A phenylalanine sits in a surface loop of the Cu-Zn superoxide dismutase from Gammaproteobacteria, offering a binder an aromatic ring to lean against. It marks one end of the site used by the 73-residue minibinder described here.

Target sequence: MRNPTRSTVPALLVSATLISSSLAYANDSIDVDIYQATTEGRADALGAVTLEENEHGVLITTALNGLGPGPHGFHLHENPDCGPATKDGETTPAGAAGGHYDPDNTGSHKGPFSTEGHLGDLPRIHVGQEGKSEQTYLVPRLRMDDFRGRALVIHQGGDNYADEPQPLGGGGARVACGVVPGQ

Starting binder: LKYKFNVDPKQGPFIIIRKEDGKIIIFVLSEDGAQEVEPESKEEAIEVVEYLLKAIGNKSESVLNRLKKLILR

In silico complex, binder last:
């Protein structure tokens, strides 16, 4: 009859030093200078939009002045060019920026919540009675790489997040624009 | 907190903090619609933001600090 002797194995107590690792995401930040858009090109500086990437998306902060009071359509446009464009003898401020960023070719303006419309359709911005926009919000569906090499455009009108009763949310004319650097 | 928000973290709602004419207005925008509050103080606005970030599962201190900076500015 053999009784097994219990051997005391020296427990190697490895102290798990919890090294707090916040290496999952490098925070990335871009200040986008915003200018009045005119038929003659960029005009007065209106301030900046700050883009700040984190693990939950992109924080967008407006620090703008010199805009008309009320809601304004606010969209990411496909081309990094805030210059005017002329078509059929008509010159459009910030026309060189092209259309709303639409990498999936949806062809539709459905606002910031729909997955079936332009990806570049952002929540509209608000401008107070003194012509200022001071607004911060998180855009969870976009990454900084979506913004790089594009343009931010502010429209004269608001945005009802639909193509009815007017196309593209009813924003109309492009009144301000800023180029998002490619790097 | 005296405000009730419908927040679904899987929907990725937008939390919008706006300053307008000396007032702070906080919006929660989601597929289900928009909810708006106007906190009565900067301290209350910070409490609302902390609650909303927690409710959507956002634990980023840099995001929280950025939103506080807007409120306190």
């Amino acid at each position: 009859m053999r009784n097994p002797t219990r051997s005391t194995v020296p427990a190697l107590l490895v102290s798990a030093t919890l090294i707090s690792s916040s290496l999952a995401y490098a925070n990335d930040s871009i200040d986008v200078d915003i200018y009045q858009a005119t038929t003659e090109g960029r005009a007065d500086a209106l301030g900046a939009v700050t883009l700040e990437e984190n693990e939950h998306g992109v924080l967008i902060t407006t620090a703008l002045n010199g805009l008309g009071p009320g809601p304004h359509g606010f969209h990411l446009h496909e081309n990094p060019d805030c210059g005017p464009a002329t078509k059929d003898g008509e010159t459009t401020p910030a026309g060189a920026a092209g259309g709303h960023y639409d990498p999936d070719n949806t062809g539709s303006h459905k606002g910031p919540f729909s997955t079936e419309g332009h990806l570049g359709d952002l929540p509209r911005i608000h401008v107070g009675q003194e012509g200022k926009s001071e607004q911060t919000y998180l855009v969870p569906r976009l990454r900084m790489d979506d913004f790089r090499g594009r343009a931010l455009v502010i429209h004269q009108g608001g945005d009802n997040y639909a193509d009815e009763p007017q196309p593209l949310g009813g924003g109309g004319a492009r009144v301000a624009c800023g180029v998002v650097p490619g790097q | 907190l005296k405000y009730k928000f419908n927040v679904d973290p899987k929907q990725g709602p937008f939390i919008i903090i706006r300053k307008e004419d000396g007032k702070i207005i906080i919006f929660v925008l989601s597929e289900d619609g928009a909810q708006e509050v106007e906190p009565e103080s900067k301290e209350e606005a910070i409490e609302v933001v902390e609650y909303l970030l927690k409710a959507i599962g956002n634990k980023s201190e840099s995001v929280l600090n950025r939103l506080k900076k807007l409120i306190l500015r």

That phenylalanine is the target's F113, and binder residues F14, L29 and E31 began in contact with it. The binder's first strand paired with the target backbone at E134 and T136, while its second helix lay across target residues N54, L59 and T136.

All structures and binding effects here were computed, not measured. Each variant was compared with its parent, the best design up to that point, and every change was made in the binder.

## Variant 1: positions 15, 17, 18 and 21

The changes were I to T at position 15, I to Q at 17, R to T at 18 and D to E at 21. I17 had paired with the backbone of target T136, and R18 had hydrogen-bonded to target H126; the other two made only glancing contacts. With these changes, the binder was predicted to underperform its parent. No reliable bound structure emerged to explain why.

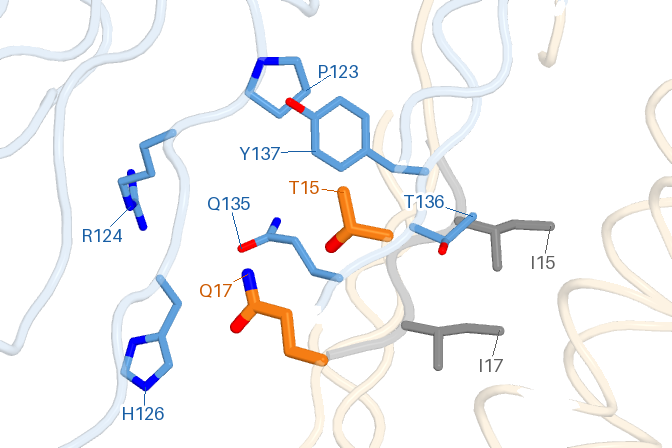
I to T at 15 and I to Q at 17 near target H126, Q135 and T136, with old side chains gray, new ones orange and target residues blue. Throughout, dashed lines are the polar contacts of just the one model drawn; the text follows the consensus of the predictions, so the two can differ.

## Variant 2: positions 17, 67 and 70

Next came I to A at position 17, L to Y at 67 and L to F at 70. All three old residues had contacted target T136. The modelled complex was far tighter, and this became the parent.

In a shifted pose, Y67 reached target L59 and hydrogen-bonded to the L138 backbone, F70 added target T61, and A17 met target Q135. The rings probably covered the target's strands better than leucine, though no change was tested alone.

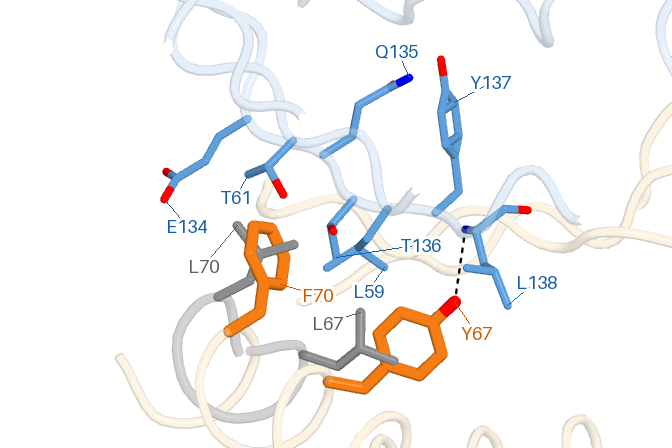
L to Y at 67 and L to F at 70, with target L59, T61, T136 and L138.

## Variant 3: positions 34 and 73

A to W at position 34 replaced a residue grazing target R124, and R to Y at 73 replaced one salt-bridged to target E134. Predicted affinity dropped sharply. W34 pressed against target F113, R124 and Y161, but the salt bridge vanished and binder E20 lost hydrogen bonds. The added bulk may have disturbed the fit.

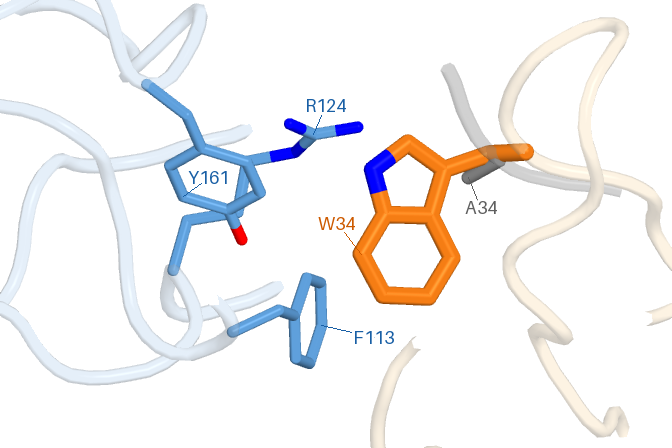
A to W at 34, with target F113, R124 and Y161.

## Variant 4: positions 31 and 34

E to K at position 31 came with A to S at 34. E31 had rested on target F113, and A34 had brushed target R124. The complex was expected to be more stable, making this the new parent.

K31 kept that contact, while S34 had no lasting partner. Binder F14 regained target P112, F113 and P123, which it had left in variant 2, so the benefit may have been indirect.

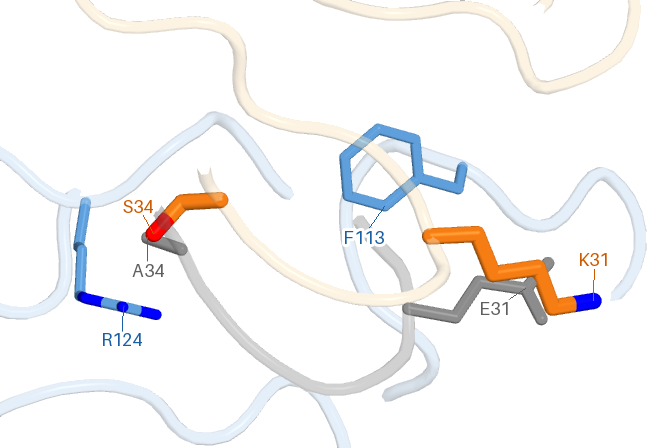
E to K at 31 and A to S at 34, with target F113 and R124.

## Variant 5: positions 67, 70 and 73

This variant carried Y to R at position 67, F to M at 70 and R to N at 73. The rings had covered target L59, T61 and T136; R73 no longer held a steady contact. The binder was predicted to fall far short of its parent. The pose moved, R67 bonded to the backbone of target E134, and M70 hardly made contact. Lost aromatic packing was the likely cost.

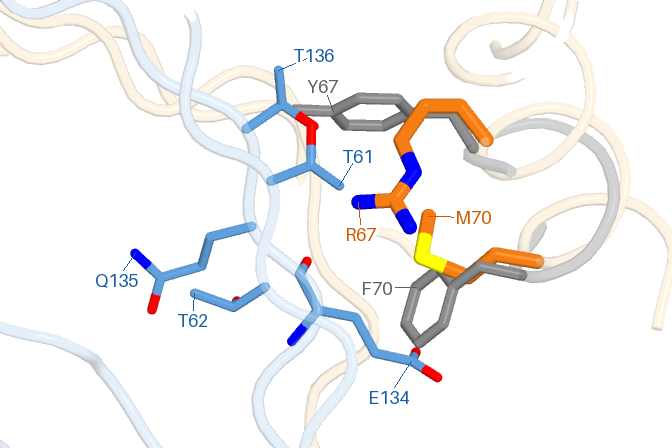
Y to R at 67 and F to M at 70 near target T61, E134 and T136, with the old binder overlaid on the new pose.

## Variant 6: positions 11, 18 and 60

The changes were Q to W at position 11, R to N at 18 and S to Q at 60. On the target, the old residues had respectively brushed F113, hydrogen-bonded to H126 and touched H56. The computed complex was looser. Positions 11 and 60 kept their contacts, but N18 lost target H126, probably because asparagine lacks arginine's reach.

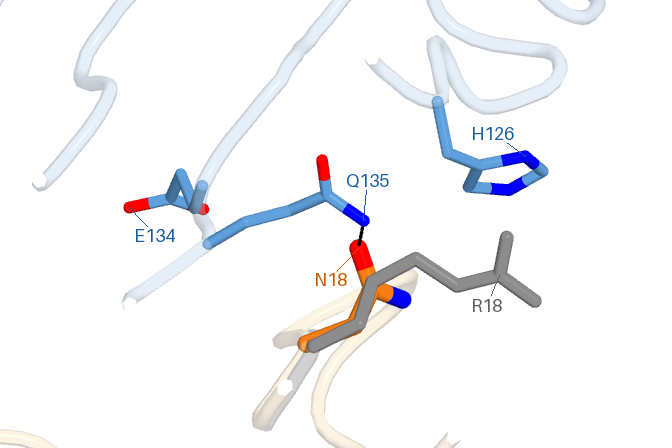
R to N at 18, with target H126, E134 and Q135.

## Variant 7: positions 31 and 58

K to Q at position 31 altered a contact with target F113, and N to Q at 58 lengthened a residue skimming target H56 and L138. Predicted affinity held steady, and the parent stayed. Q31 still met target F113, suggesting that this contact needed no positive charge, and Q58 settled against target L138.

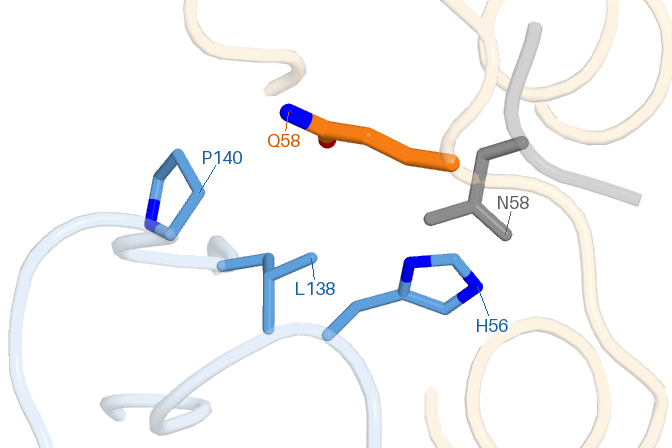
N to Q at 58, with target H56, L138 and P140.

## Variant 8: positions 29 and 70

L to F at position 29 accompanied F to S at 70. L29 had touched target F113, while F70 had spanned target T61 and E134 through T136. The complex was expected to be much less stable. F29 added target Y161 and S70 hydrogen-bonded to target T136, apparently poor compensation for a broad aromatic contact.

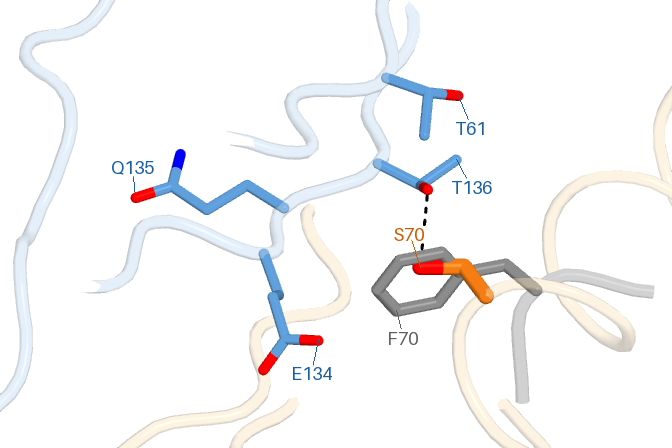
F to S at 70, with target T61, E134, Q135 and T136.

## Variant 9: positions 14 and 17

Here the changes were F to V at position 14 and A to H at 17. F14 had nestled among target P112, F113, P123 and V139, and A17 had paired with target T136. The binder was predicted to trail its parent badly.

V14 left that hydrophobic cluster, H17 met target H126, and neighboring binder residues traded contacts. Either the missing ring or the bulky histidine could have unsettled the strand.

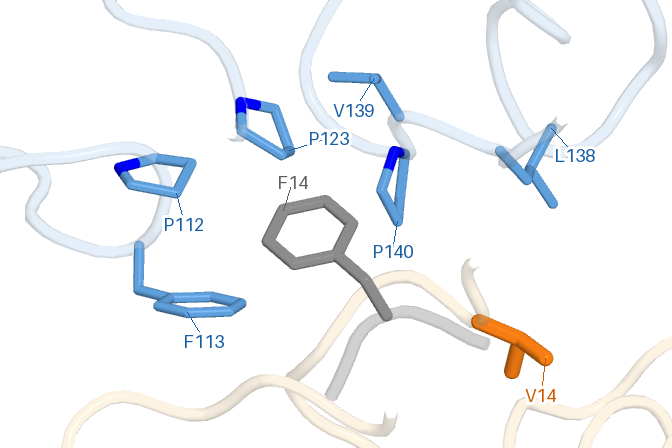
F to V at 14, with target P112, F113, P123 and V139.

## Variant 10: positions 17, 20, 29 and 73

This set was A to R at position 17, E to M at 20, L to F at 29 and R to M at 73. The first three had contacted target T136, H126 and F113, respectively; R73 had been free. The modelled complex was far looser. With no dependable pose, the cause remained unclear.

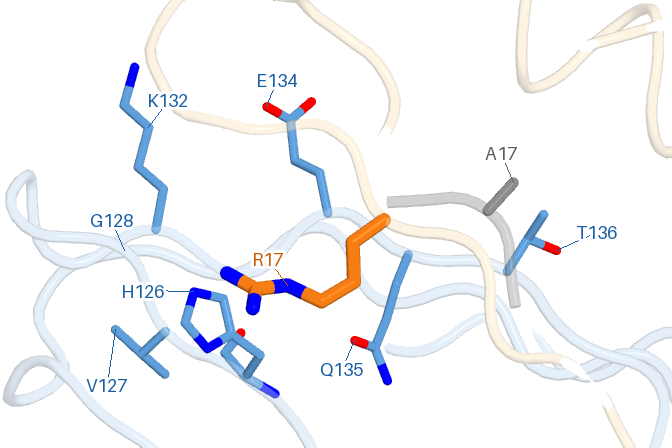
A to R at 17, overlaid on the earlier design's pose near target H126, E134 and T136.

## Variant 11: positions 11, 30 and 36

Q to K at position 11 and S to Q at 30 replaced residues grazing target F113, while E to D at 36 changed one with no steady partner. Predicted affinity went down. None of the new residues engaged firmly, but the pose shifted and binder F14 lost target P112, F113 and P123, a plausible cause.

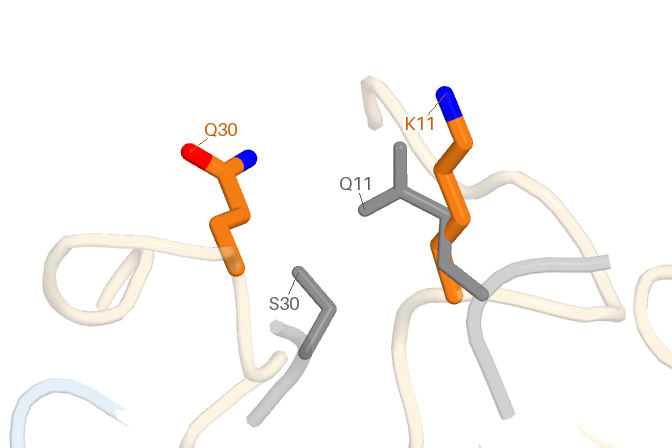
S to Q at 30 and Q to K at 11, with the old binder overlaid on the new pose and no target residue close enough to draw.

## Variant 12: positions 11, 12, 27 and 30

The changes were Q to E at position 11, G to S at 12, F to E at 27 and S to Q at 30. F27 had lacked a steady contact, and the others had only brushed target F113. The complex was expected to be more stable, and this became the parent.

S12 lay against target F113 and hydrogen-bonded to its backbone, while binder D21 gained a bond to the backbone of target Q129. These loop contacts may explain the gain, although the four changes were not separated.

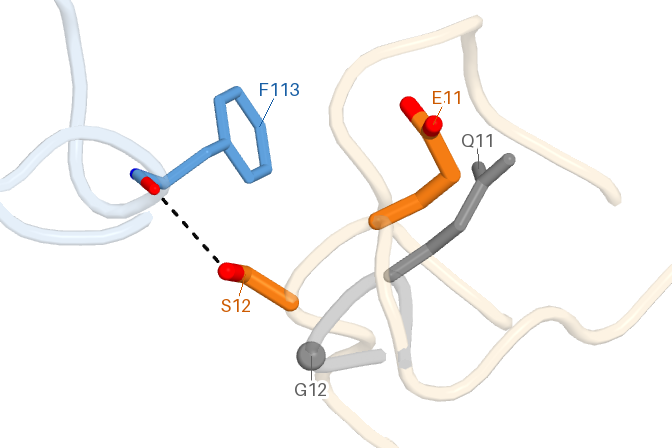
G to S at 12 and Q to E at 11, with target F113.

## Variant 13: positions 17 and 27

A to V at position 17 came with E to D at 27. A17 had paired with target T136, and E27 had skimmed target H126. The binder was predicted to match its parent, which was kept. D27 had no steady contact, and V17 preserved the backbone bond, consistent with valine's ease in strands.

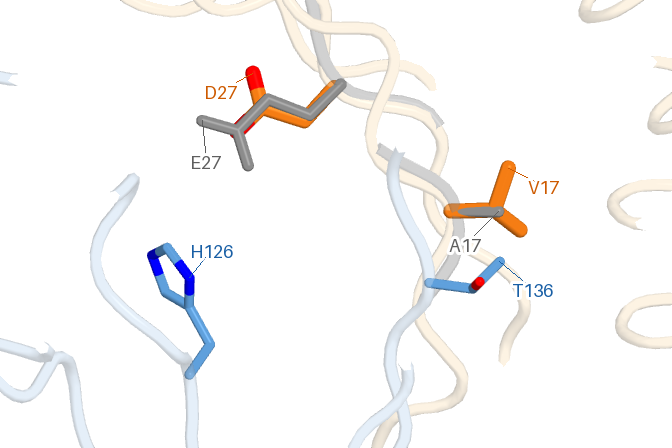
A to V at 17 and E to D at 27, with target H126 and T136.

## Variant 14: positions 18, 21, 67 and 70

This variant combined R to K at position 18, D to N at 21, Y to W at 67 and F to V at 70. Their target partners had included H126, Q129, L138 and T61, respectively. The computed complex was much looser.

All four of those contacts disappeared. W67 retained tyrosine's packing without its hydrogen bond, and V70 reached only target T136. Several losses probably added up.

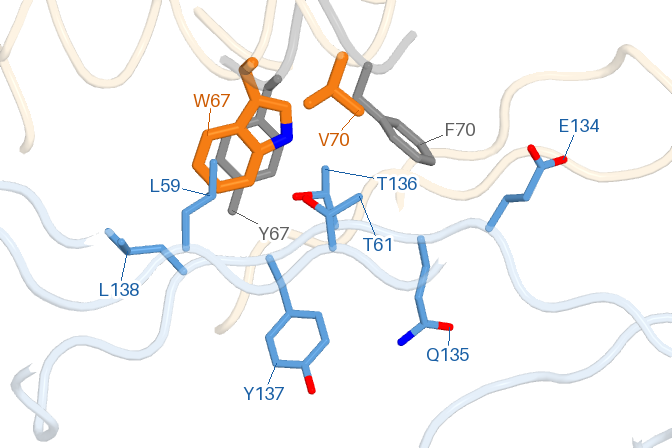
Y to W at 67 and F to V at 70, with target L59, T61, T136 and L138.

## Variant 15: positions 20 and 21

E to T at position 20 and D to N at 21 replaced two acids touching target G128, with D21 also bonded to target Q129. Predicted affinity was essentially unchanged, so the parent remained. T20 made little contact, but N21 formed a backbone hydrogen bond with target E130 and binder R18 bonded to target H126, perhaps balancing the losses.

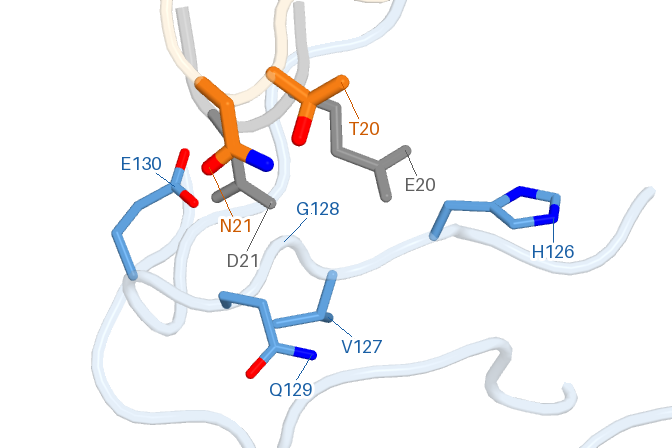
E to T at 20 and D to N at 21, with target H126 through E130.

## Variant 16: positions 16, 30, 63 and 67

The changes were I to A at position 16, Q to W at 30, V to Q at 63 and Y to S at 67. I16 had touched target Q135 and Y137, Q30 had grazed target F113, and V63 and Y67 had shared target L138. The complex was expected to be far less stable.

Q63 still packed and W30 stayed peripheral, but A16 lost target Q135 and S67 scarcely reached the surface. Shrinking those two side chains likely removed important packing.

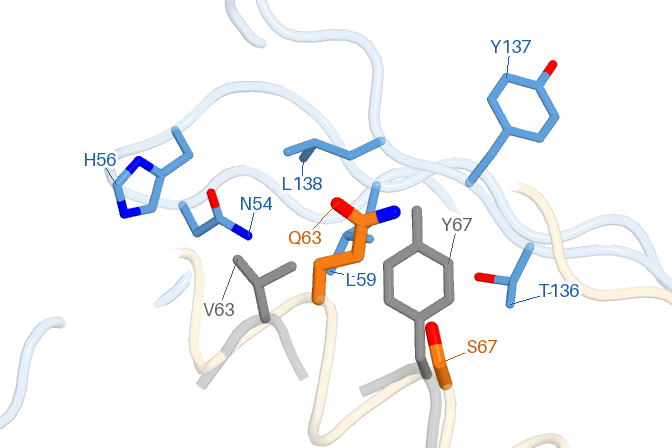
V to Q at 63 and Y to S at 67, with target H56, L59, T136 and L138.

## The best design

Variant 12 ranked highest, with predicted binding far better than the start. It carried the changes from variants 2, 4 and 12: E11, S12, A17, E27, Q30, K31, S34, Y67 and F70.

Final binder: LKYKFNVDPKESPFIIARKEDGKIIIEVLQKDGSQEVEPESKEEAIEVVEYLLKAIGNKSESVLNRYKKFILR

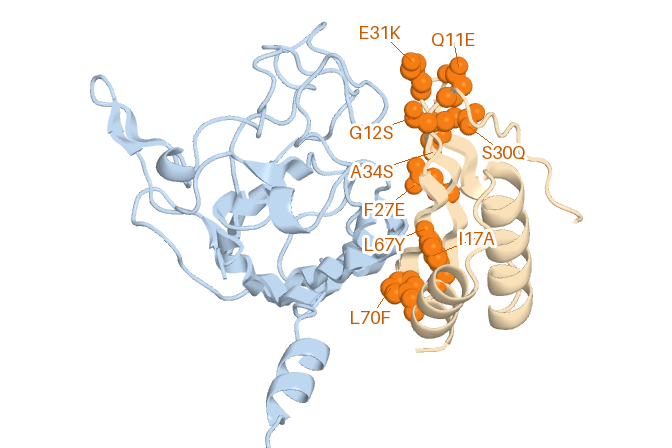
The final complex, with the target pale blue, the binder pale orange and side chains that differ from the start as orange spheres.

## What this target wants

The predictions favor a binder strand whose positions 17 and 19 pair with the backbone of target T136 and E134. Alanine or valine suited 17, whereas glutamine, histidine and arginine appeared only in losing variants. Along that strand, they favor phenylalanine at 14 for the hydrophobic cluster around target F113, isoleucine at 16 against target Q135 and Y137, and arginine at 18 to reach target H126.

On the helix, they favor tyrosine at 67, which both packs and bonds to the backbone of target L138, and phenylalanine at 70 across target T61 and T136. Serine at 12 offers a useful-looking loop bond, while 20, 21 and 31 tolerated other polar residues.

Because changes came in groups, these assignments are inferences. The clearest thing to avoid is trading the rings at 14, 67 or 70 for small or flexible side chains: every variant that did so was predicted to bind far more weakly.